# Shaping a minibinder to the loops of an exonuclease domain

The surface this binder covers is made mostly of loops. It offers a run of serines and other polar side chains, several positive charges, and a few nonpolar spots formed by phenylalanine, leucine and proline. It belongs to 3'-5' exonuclease domain-containing protein 2 from Cytophagales.

The target sequence: MFPSQIPKEDIKHLPLMKFDGKIHLINTDDELKEAFHVMAKSDFLGFDTETKPTFNKGEYNQTALIQLSTMTDAYIIRVKELGINNHLKNLLEDREVLKIGISIRDDIKELKKLRPFRPGGFIDLNDIAAELGITQIGMRSLSGIFLKGRVSKSQQTSNWESKELTAGQLSYAATDAWICTKIYTMLQQKGYI

The starting binder, a helical protein of 92 residues: NEIVEEYVEEFRDIQRQREEALQEFGPDERAFILRKAEELLELLESGTVSEEDIERFRRDIEEVYRSTGKKIVEVYADSLASLLEDFLDEAQ

Modelled complex:
């Protein structure tokens, strides 16, 4: 059984988790089309987004990235520049390909500002955690509780609209999506879902 | 070594990403912030950085945040400190 909560002090001492699979940076419609063919065959994908931070009241930035991850391959899609094309829209609407994230309600709302779509197959791990008796929410708590691992904060507020994303930014973005995949996989393997 | 070099490169990348935002500070405050970050980077480069060094950096920058109310300095410090916390975990 999982603990209902984990103190921040205990999270601090957990080993750092880092995605070590293949990262695919998607900059073109052709690249997205090829990635779509792979992703559409998955039963589920870890999901996250990144947005360039704002520091003054009234500032807004559109979503810069969507990340979708299997256990071995992470796809980082520059959606602010590329838009949500028909392949990506179909994937986001496909109830047969689950998108597993943490605290995703606002992420989905922001993506719909880029292009309207009817979300299908989105699952928030906060809801699953609550069904399992967990009283904390969010990436860091759930990673600690489910995986006994810590996630990095170093790139959380980096410039996700940079023309050239750094290796650290790519690793961070991939890891956040993959964590969701890893949690969901573990829950399935142990029979909780 | 290769791990140190990776983290040094990322540290420098964070510094470059934030350079323009730090222009919101007066020259004395900006110089203080940059000096404290460089002191931390030197410890990383030499491989001698400790948890205590990271906590001292956080405290020094927290003083700037409290005196100015400018959240960007807290965000900057948290990015750099978190990076070095990750380094310490990975280097073990």
């Amino acid at each position: 059984m999982f603990p209902s909560q984990i103190p921040k002090e205990d999270i601090k001492h957990l080993p750092l988790m880092k995605f070590d699979g293949k990262i695919h940076l998607i900059n073109t419609d052709d690249e997205l089309k090829e990635a779509f063919h792979v992703m559409a065959k998955s039963d589920f994908l870890g999901f996250d987004t990144e947005t360039k931070p704002t520091f003054n009241k009234g500032e807004y930035n559109q979503t810069a990235l969507i990340q979708l991850s299997t256990m071995t391959d992470a796809y980082i899609i520059r959606v602010k520049e590329l838009g949500i094309n028909n392949h990506l829209k179909n994937l986001l609407e496909d109830r047969e390909v689950l998108k597993i994230g943490i605290s995703i309600r606002d992420d989905i709302k922001e993506l719909k500002k880029l292009r309207p779509f009817r979300p299908g197959g989105f699952i928030d791990l906060n809801d699953i955690a609550a069904e399992l008796g967990i009283t904390q929410i969010g990436m860091r708590s759930l990673s600690g509780i489910f995986l006994k691992g810590r996630v990095s904060k170093s790139q959380q507020t980096s410039n996700w609209e940079s023309k050239e994303l750094t290796a650290g930014q790519l690793s961070y973005a991939a890891t956040d999506a993959w964590i969701c995949t890893k949690i969901y996989t573990m829950l399935q393997q142990k029979g909780y879902i | 070594n290769e791990i140190v070099e990776e983290y040094v490169e990322e540290f420098r990348d964070i510094q470059r990403q934030r350079e323009e935002a730090l222009q919101e500070f007066g020259p004395d405050e900006r110089a203080f912030i940059l000096r404290k970050a460089e002191e931390l980077l030197e410890l990383l480069e030499s491989g001698t950085v400790s948890e205590e060094d990271i906590e001292r950096f956080r405290r020094d920058i927290e003083e700037v945040y409290r005196s100015t109310g400018k959240k960007i300095v807290e965000v900057y410090a948290d990015s750099l400190a978190s990076l070095l916390e990750d380094f310490l975990d990975e280097a073990q």

Every structure and binding effect described here is a computational prediction, with no measurement behind it.

The binder meets the target with helices 1 and 4. On helix 1, Glu10, Gln17 and Arg18 hydrogen-bond to the target loop between Ser154 and Asn159. Helix 4 stretches from the target's Phe55, along that same loop, to its Arg150 and Leu16. Each variant below is made from the running best and compared with it.

## Along helix 4

What happens when helix 4 receives both Val75→Glu and Asp86→Glu? The variant underperforms in silico, and the starting design stays. Originally, binder Val75 rests against the target's Phe55 and Thr157. Binder Asp86 forms a salt bridge with target Arg150, hydrogen-bonds to Ser152 and touches Leu16. With the two glutamates, the model cannot place the binder reliably. A charge beside an aromatic ring could be responsible, as could a longer acid at 86.

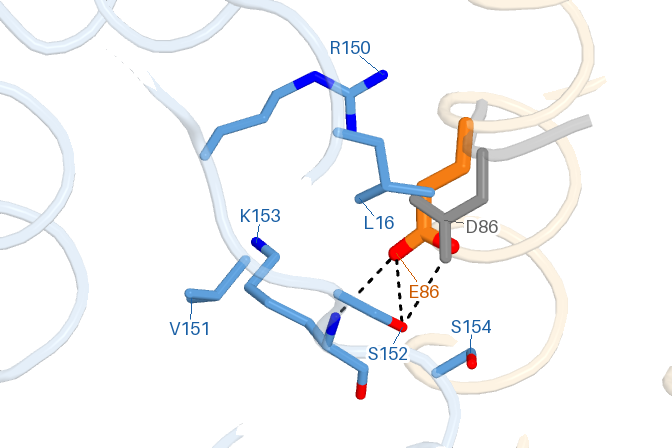
Asp86→Glu, with the old side chain in gray, the new one in orange, and target residues including Leu16, Arg150 and Ser152 in blue. Each close-up shows one of several predicted models, with close polar atoms joined by dashes; the description keeps to bonds found in a majority of the models.

How does the same helix take Leu83→Gln together with Asp86→Trp? Predicted affinity decreases. Binder Leu83 had been lying against target Ser154, one turn from Asp86, and the variant has no dependable binding position. Glutamine makes a nonpolar contact polar, while tryptophan puts a bulky ring in place of a small acid. Their effects cannot be separated here.

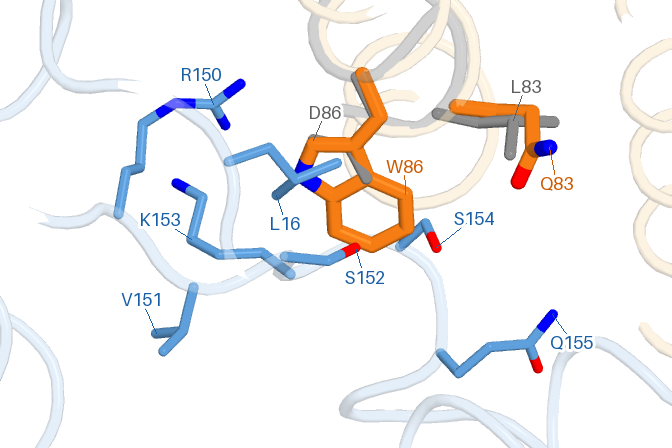
Leu83→Gln and Asp86→Trp, overlaid on the earlier design's pose near target Leu16, Arg150, Ser152 and Ser154.

What about Leu83→Phe on its own? This is a poorer predicted binder. Phenylalanine keeps the position nonpolar, yet leucine's contact with target Ser154 gives way to an uncertain docking arrangement. A broad, rigid ring may fit against this loop less easily than leucine does.

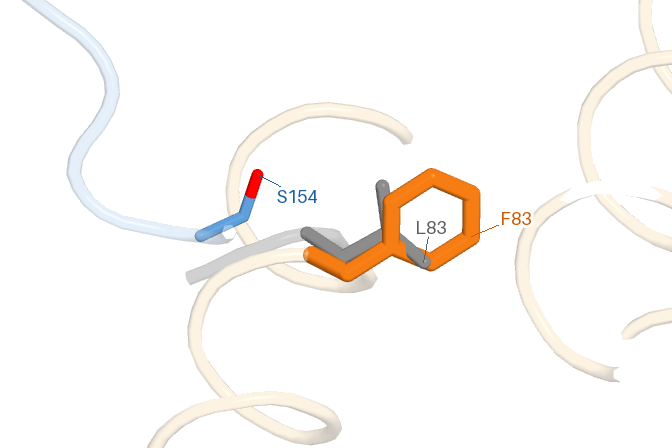
Leu83→Phe beside the target's Ser154.

Where does the single replacement Asp86→Leu lead? The calculation disfavors it. Leucine branches much as aspartate does, but its side chain can neither pair with target Arg150 nor hydrogen-bond to Ser152, and no convincing complex emerges. Even with target Leu16 nearby, this spot appears to call for polar chemistry.

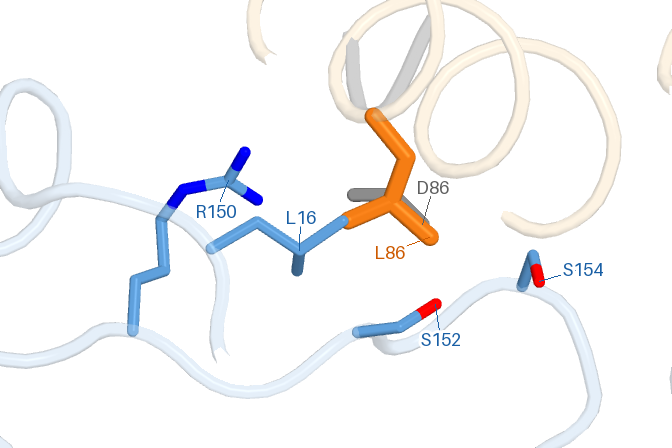
Asp86→Leu, superimposed on the earlier pose, with target Leu16, Arg150, Ser152 and Ser154.

Nearer the start of helix 4, what does Val75→Ala do? Predicted affinity increases greatly, and this variant becomes the running best. Alanine touches the same target residues as valine, Phe55 and Thr157, while binder Gln17 on helix 1 gains a hydrogen bond to target Gln169. The smaller side chain may let the binder settle more comfortably against the loops. Alanine also suits a helix better than valine, whose branch crowds the backbone.

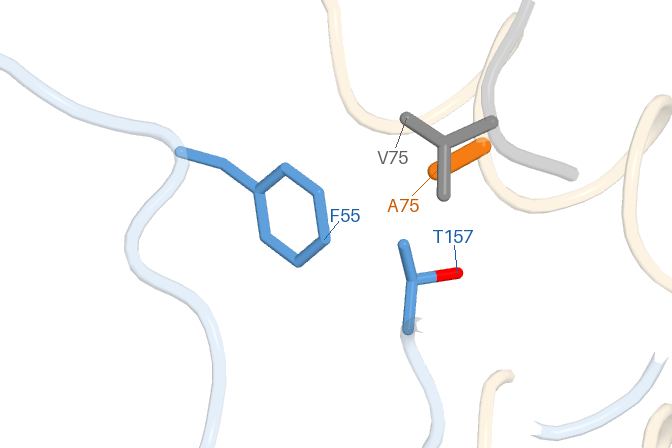
Val75→Ala with the target's Phe55 and Thr157.

With Ala75 in place, how do Asp86→Glu and Glu90→Gln fare toward the end of the helix? The pair is strongly disfavored by the calculation. Binder Glu90 only grazes target Leu16 beforehand, whereas Asp86 engages Arg150, Ser152 and Leu16. Afterward, the binder's placement is unresolved. The extra methylene at 86 could push the carboxylate out of alignment, although a contribution from Gln90 cannot be excluded.

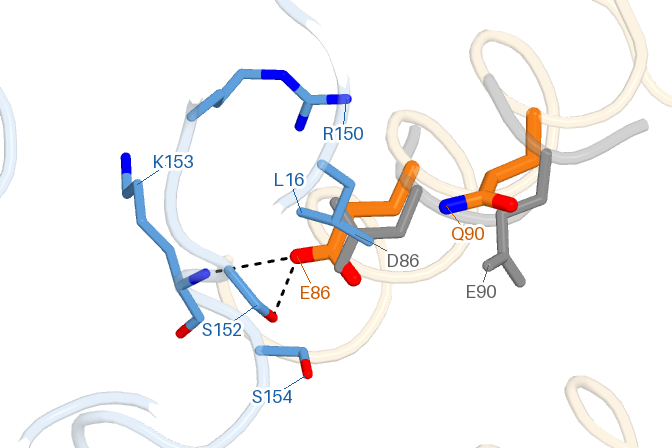
Asp86→Glu and Glu90→Gln near target Leu16, Arg150 and Ser152.

And if the only replacement is Asp86→Asn? By the model, the variant is less likely to bind. Asparagine is about the size of aspartate, and it still touches target Leu16 and hydrogen-bonds to Ser152. The salt bridge to target Arg150, however, becomes a hydrogen bond from a neutral amide. Since the partners stay the same, the comparison suggests that the negative charge itself matters.

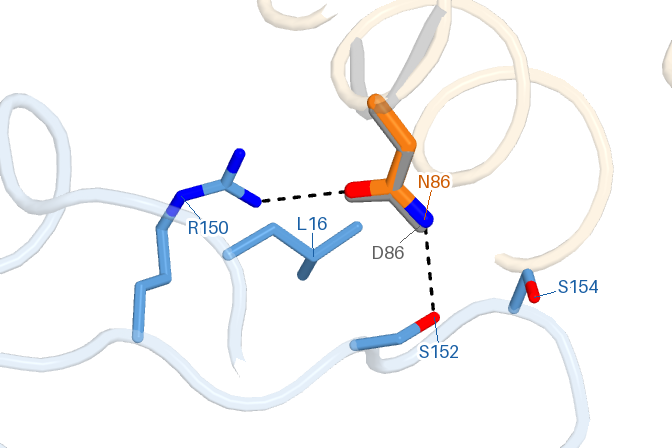
Asp86→Asn among the target's Leu16, Arg150, Ser152 and Ser154.

## The N-terminus and helix 1

What comes of Asn1→Ser, at the tip of the chain, combined with Ala21→Lys on helix 1? The variant outperforms the running best in silico, and both replacements are carried forward. Neither position holds a consistent contact with the target before or after in this comparison, so the contacts do not explain the gain, and neither replacement can claim it alone.

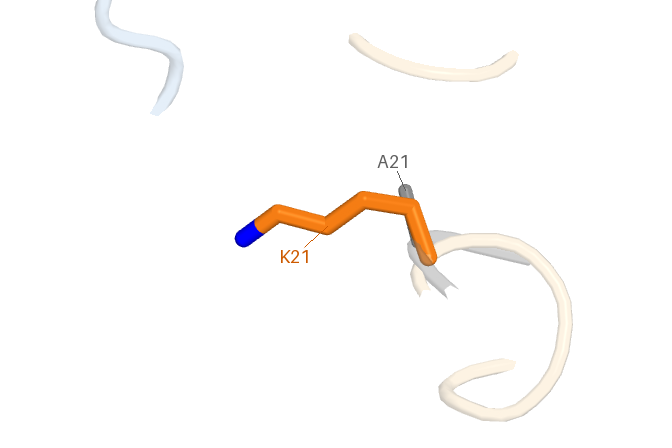
Ala21→Lys, with no target residue near enough to be drawn.

## Around the target's Leu16 and Arg150

How does the end of helix 4 respond to Asp89→Val? The result is a better predicted binder and the new running best. Aspartate had a salt bridge to target Arg150 and a hydrogen bond to the backbone of Leu16. Valine instead sits against target Pro15, whose nonpolar ring is a natural partner.

Other contacts shift too. Binder Glu85 now pairs with target Arg150, and binder Glu51 with target Lys12. Binder Glu10 gains a hydrogen bond to target Ser154 as it leaves Gly168, while binder Ser82 stops touching that serine. The acid at 89 may be dispensable because a neighbor can take over its pairing.

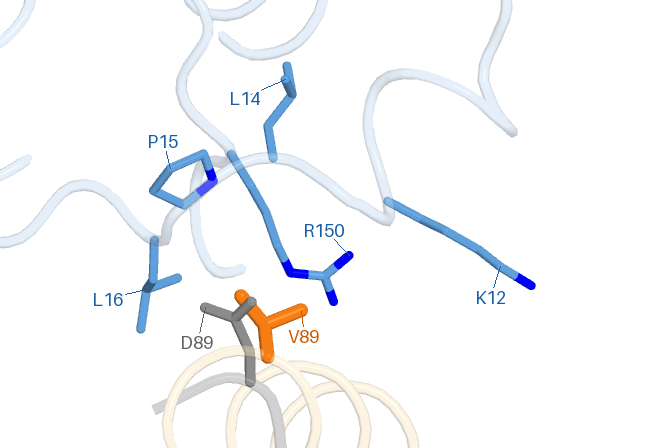
Asp89→Val with target Lys12, Leu14, Pro15, Leu16 and Arg150.

One residue along, what is the effect of Glu90→Arg? Predicted affinity is essentially unchanged, so the running best keeps Glu90. The glutamate lies against target Leu16, while the arginine brings its positive charge close to target Lys18. The binder's Glu51 and Glu85 salt bridges and the Val89 contact with target Pro15 disappear, and binder Ser82 regains target Ser154. These mostly unfavorable shifts do not account for the even result.

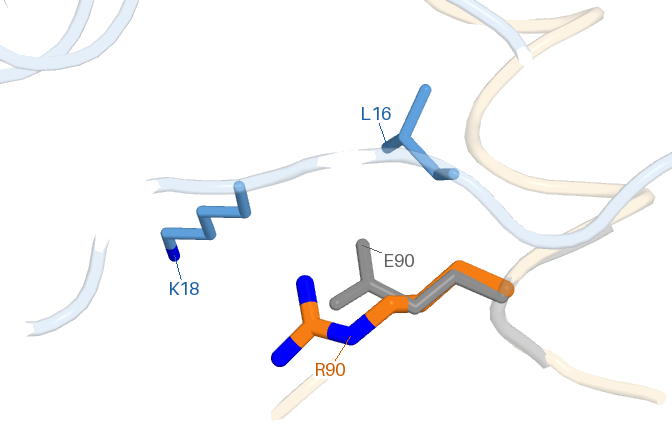
Glu90→Arg next to the target's Leu16 and Lys18.

How does Glu90→Lys compare with the running best? It underperforms in silico. Lysine gives up the contact with target Leu16 and finds no lasting partner. A positive charge might be unwelcome on this basic surface, but arginine is tolerated at the same position, so charge alone is not a sufficient explanation.

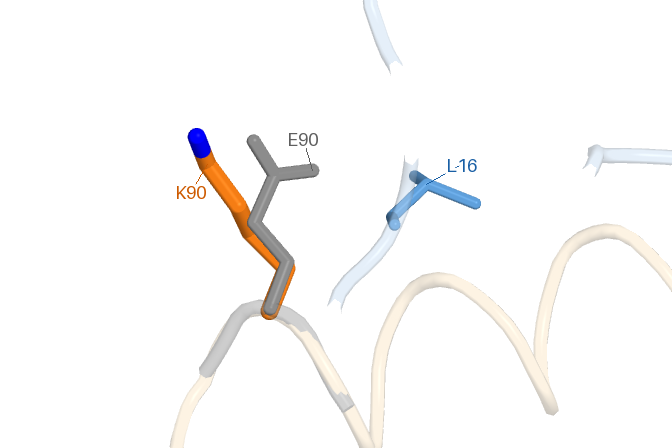
Glu90→Lys alongside target Leu16.

What if Glu6→Ser on helix 1 accompanies Glu85→Arg on helix 4? The model rates this variant as less likely to bind. Position 6 loses a glancing contact with target Lys18, and position 85 goes from a salt bridge with target Arg150 to merely brushing it. Binder Ser82 picks up target Ser154, but Glu51, Ala75 and Val89 lose their respective contacts with target Lys12, Thr157 and Pro15. Setting one arginine beside another is a plausible cause, though it is not tested alone.

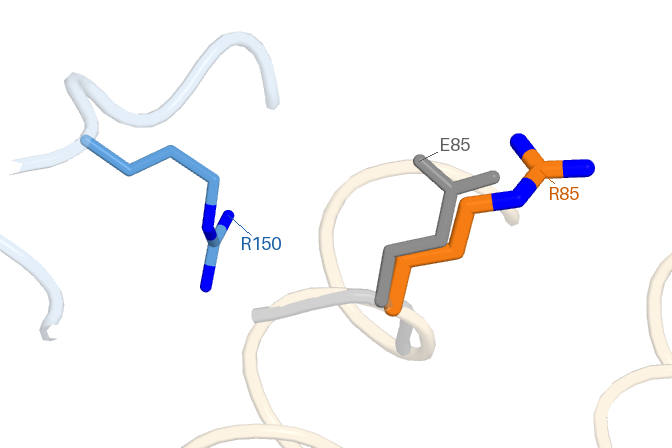
Glu85→Arg and the target's Arg150.

What does Asp86→Ser make of this stretch of helix 4? Predicted affinity decreases sharply. Aspartate's links to target Arg150, Ser152 and Leu16 give way to a complex the model cannot settle on. Serine can form hydrogen bonds, but it is shorter and uncharged, which fits the inference that this site depends on both reach and charge.

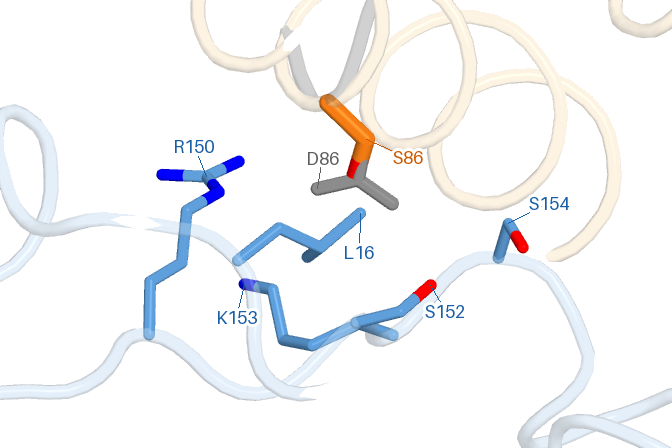
Asp86→Ser, placed on the earlier design's pose, with target residues including Leu16, Arg150 and Ser152.

## Helices 3 and 1 near the target's N-terminal stretch

Over on helix 3, what follows from Glu51→Ala? The variant performs about equally in silico and is not carried forward. Glutamate's salt bridge to target Lys12 goes, and alanine makes no regular contact in its place. Salt bridges at the edge of an interface often contribute little because water competes for both charges, which may be the case here.

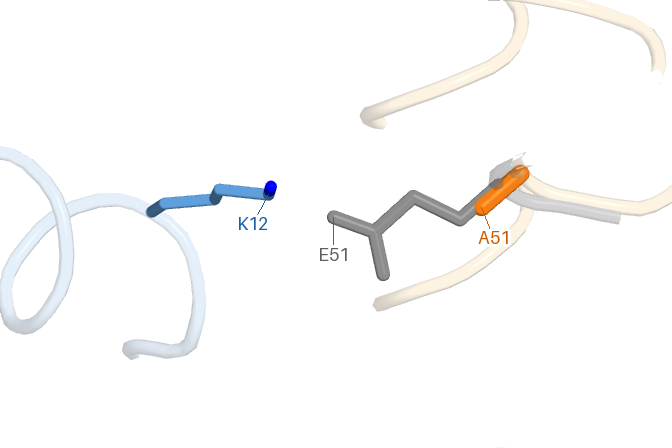
Glu51→Ala near the target's Lys12.

How does helix 1 handle Tyr7→Ile? This is a much poorer predicted binder. Tyrosine only skims target Leu16, and isoleucine has no persistent target contact, so direct contacts explain little.

The changes appear on helix 4, where binder Glu85 loses its salt bridge to target Arg150 and Asp86 no longer nestles against target Ser152. Binder Val89 moves from target Pro15 to Arg150, while binder Ser82 and Glu90 gain hydrogen bonds to the target backbone at Ser154 and Leu16. Perhaps the tyrosine ring helps hold the binder's helices in register.

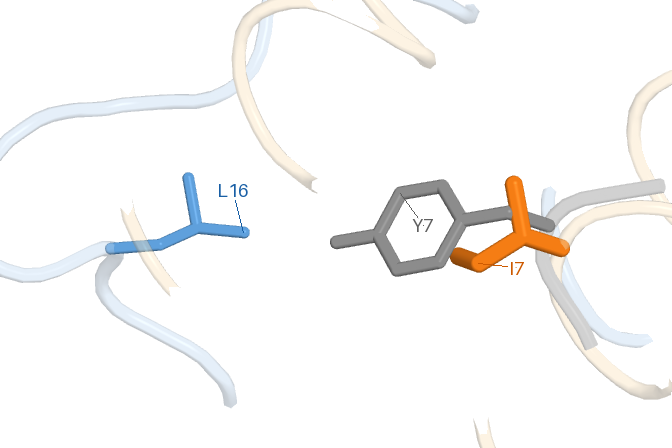
Tyr7→Ile with target Leu16.

What does the neighboring replacement Glu6→Arg bring? The calculation neither favors nor disfavors it, and the running best stands. Glutamate makes only faint contact with target Lys18. Arginine puts a like charge near that lysine, and binder Glu10 gains a contact with target Gly168. Two flexible side chains at the rim may be able to accommodate the repulsion.

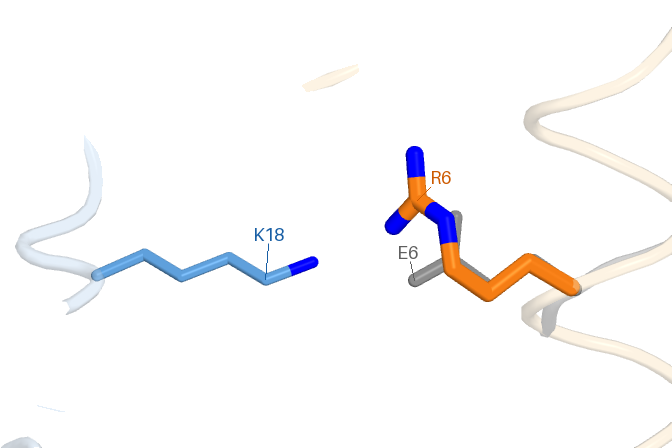
Glu6→Arg beside the target's Lys18.

## The whole interface

The overall best design carries Asn1→Ser, Ala21→Lys, Val75→Ala and Asp89→Val. It is a far better predicted binder than the starting design, and its interface is modelled with confidence. In this complex, binder Lys21 forms a salt bridge with target Glu59. That is a possible benefit of the lysine, although the contact is not steady when the replacement first appears.

Its sequence: SEIVEEYVEEFRDIQRQREEKLQEFGPDERAFILRKAEELLELLESGTVSEEDIERFRRDIEEVYRSTGKKIVEAYADSLASLLEDFLVEAQ

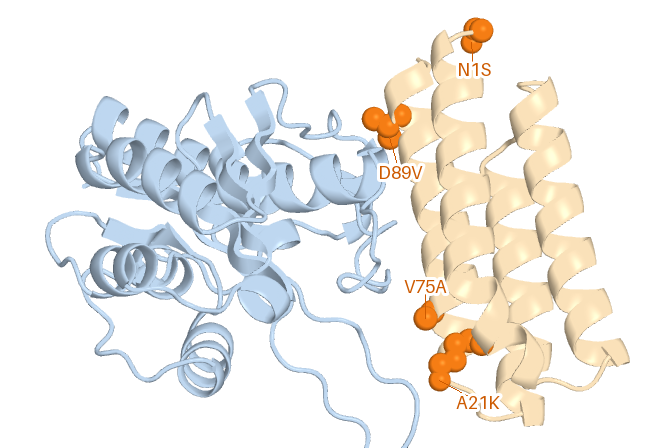
The whole final complex, with the target in pale blue, the binder in pale orange, and side chains that differ from the start as orange spheres.

The predictions favor a binder that presents aspartate at position 86 to the target's Arg150 and Ser152, with Glu85 also pairing with the arginine. On either side, they favor compact nonpolar residues: alanine at 75 against target Phe55 and Thr157, and valine at 89 against target Pro15. Binder Ile72 and Leu83 add packing, while Glu10, Gln17, Arg18 and Ser79 supply hydrogen bonds, though of these only Leu83 is varied. Tyrosine at 7 is strongly preferred over isoleucine despite its slight contact, and Ser1 with Lys21 is favored as a pair.

The calculations argue most consistently against replacing Asp86, even with the similarly shaped asparagine. They also disfavor phenylalanine at 83, lysine at 90, and arginine at 85 combined with serine at 6. There appears to be more freedom at the rim, where arginine at 6 or 90, or alanine at 51, leaves predicted binding about the same.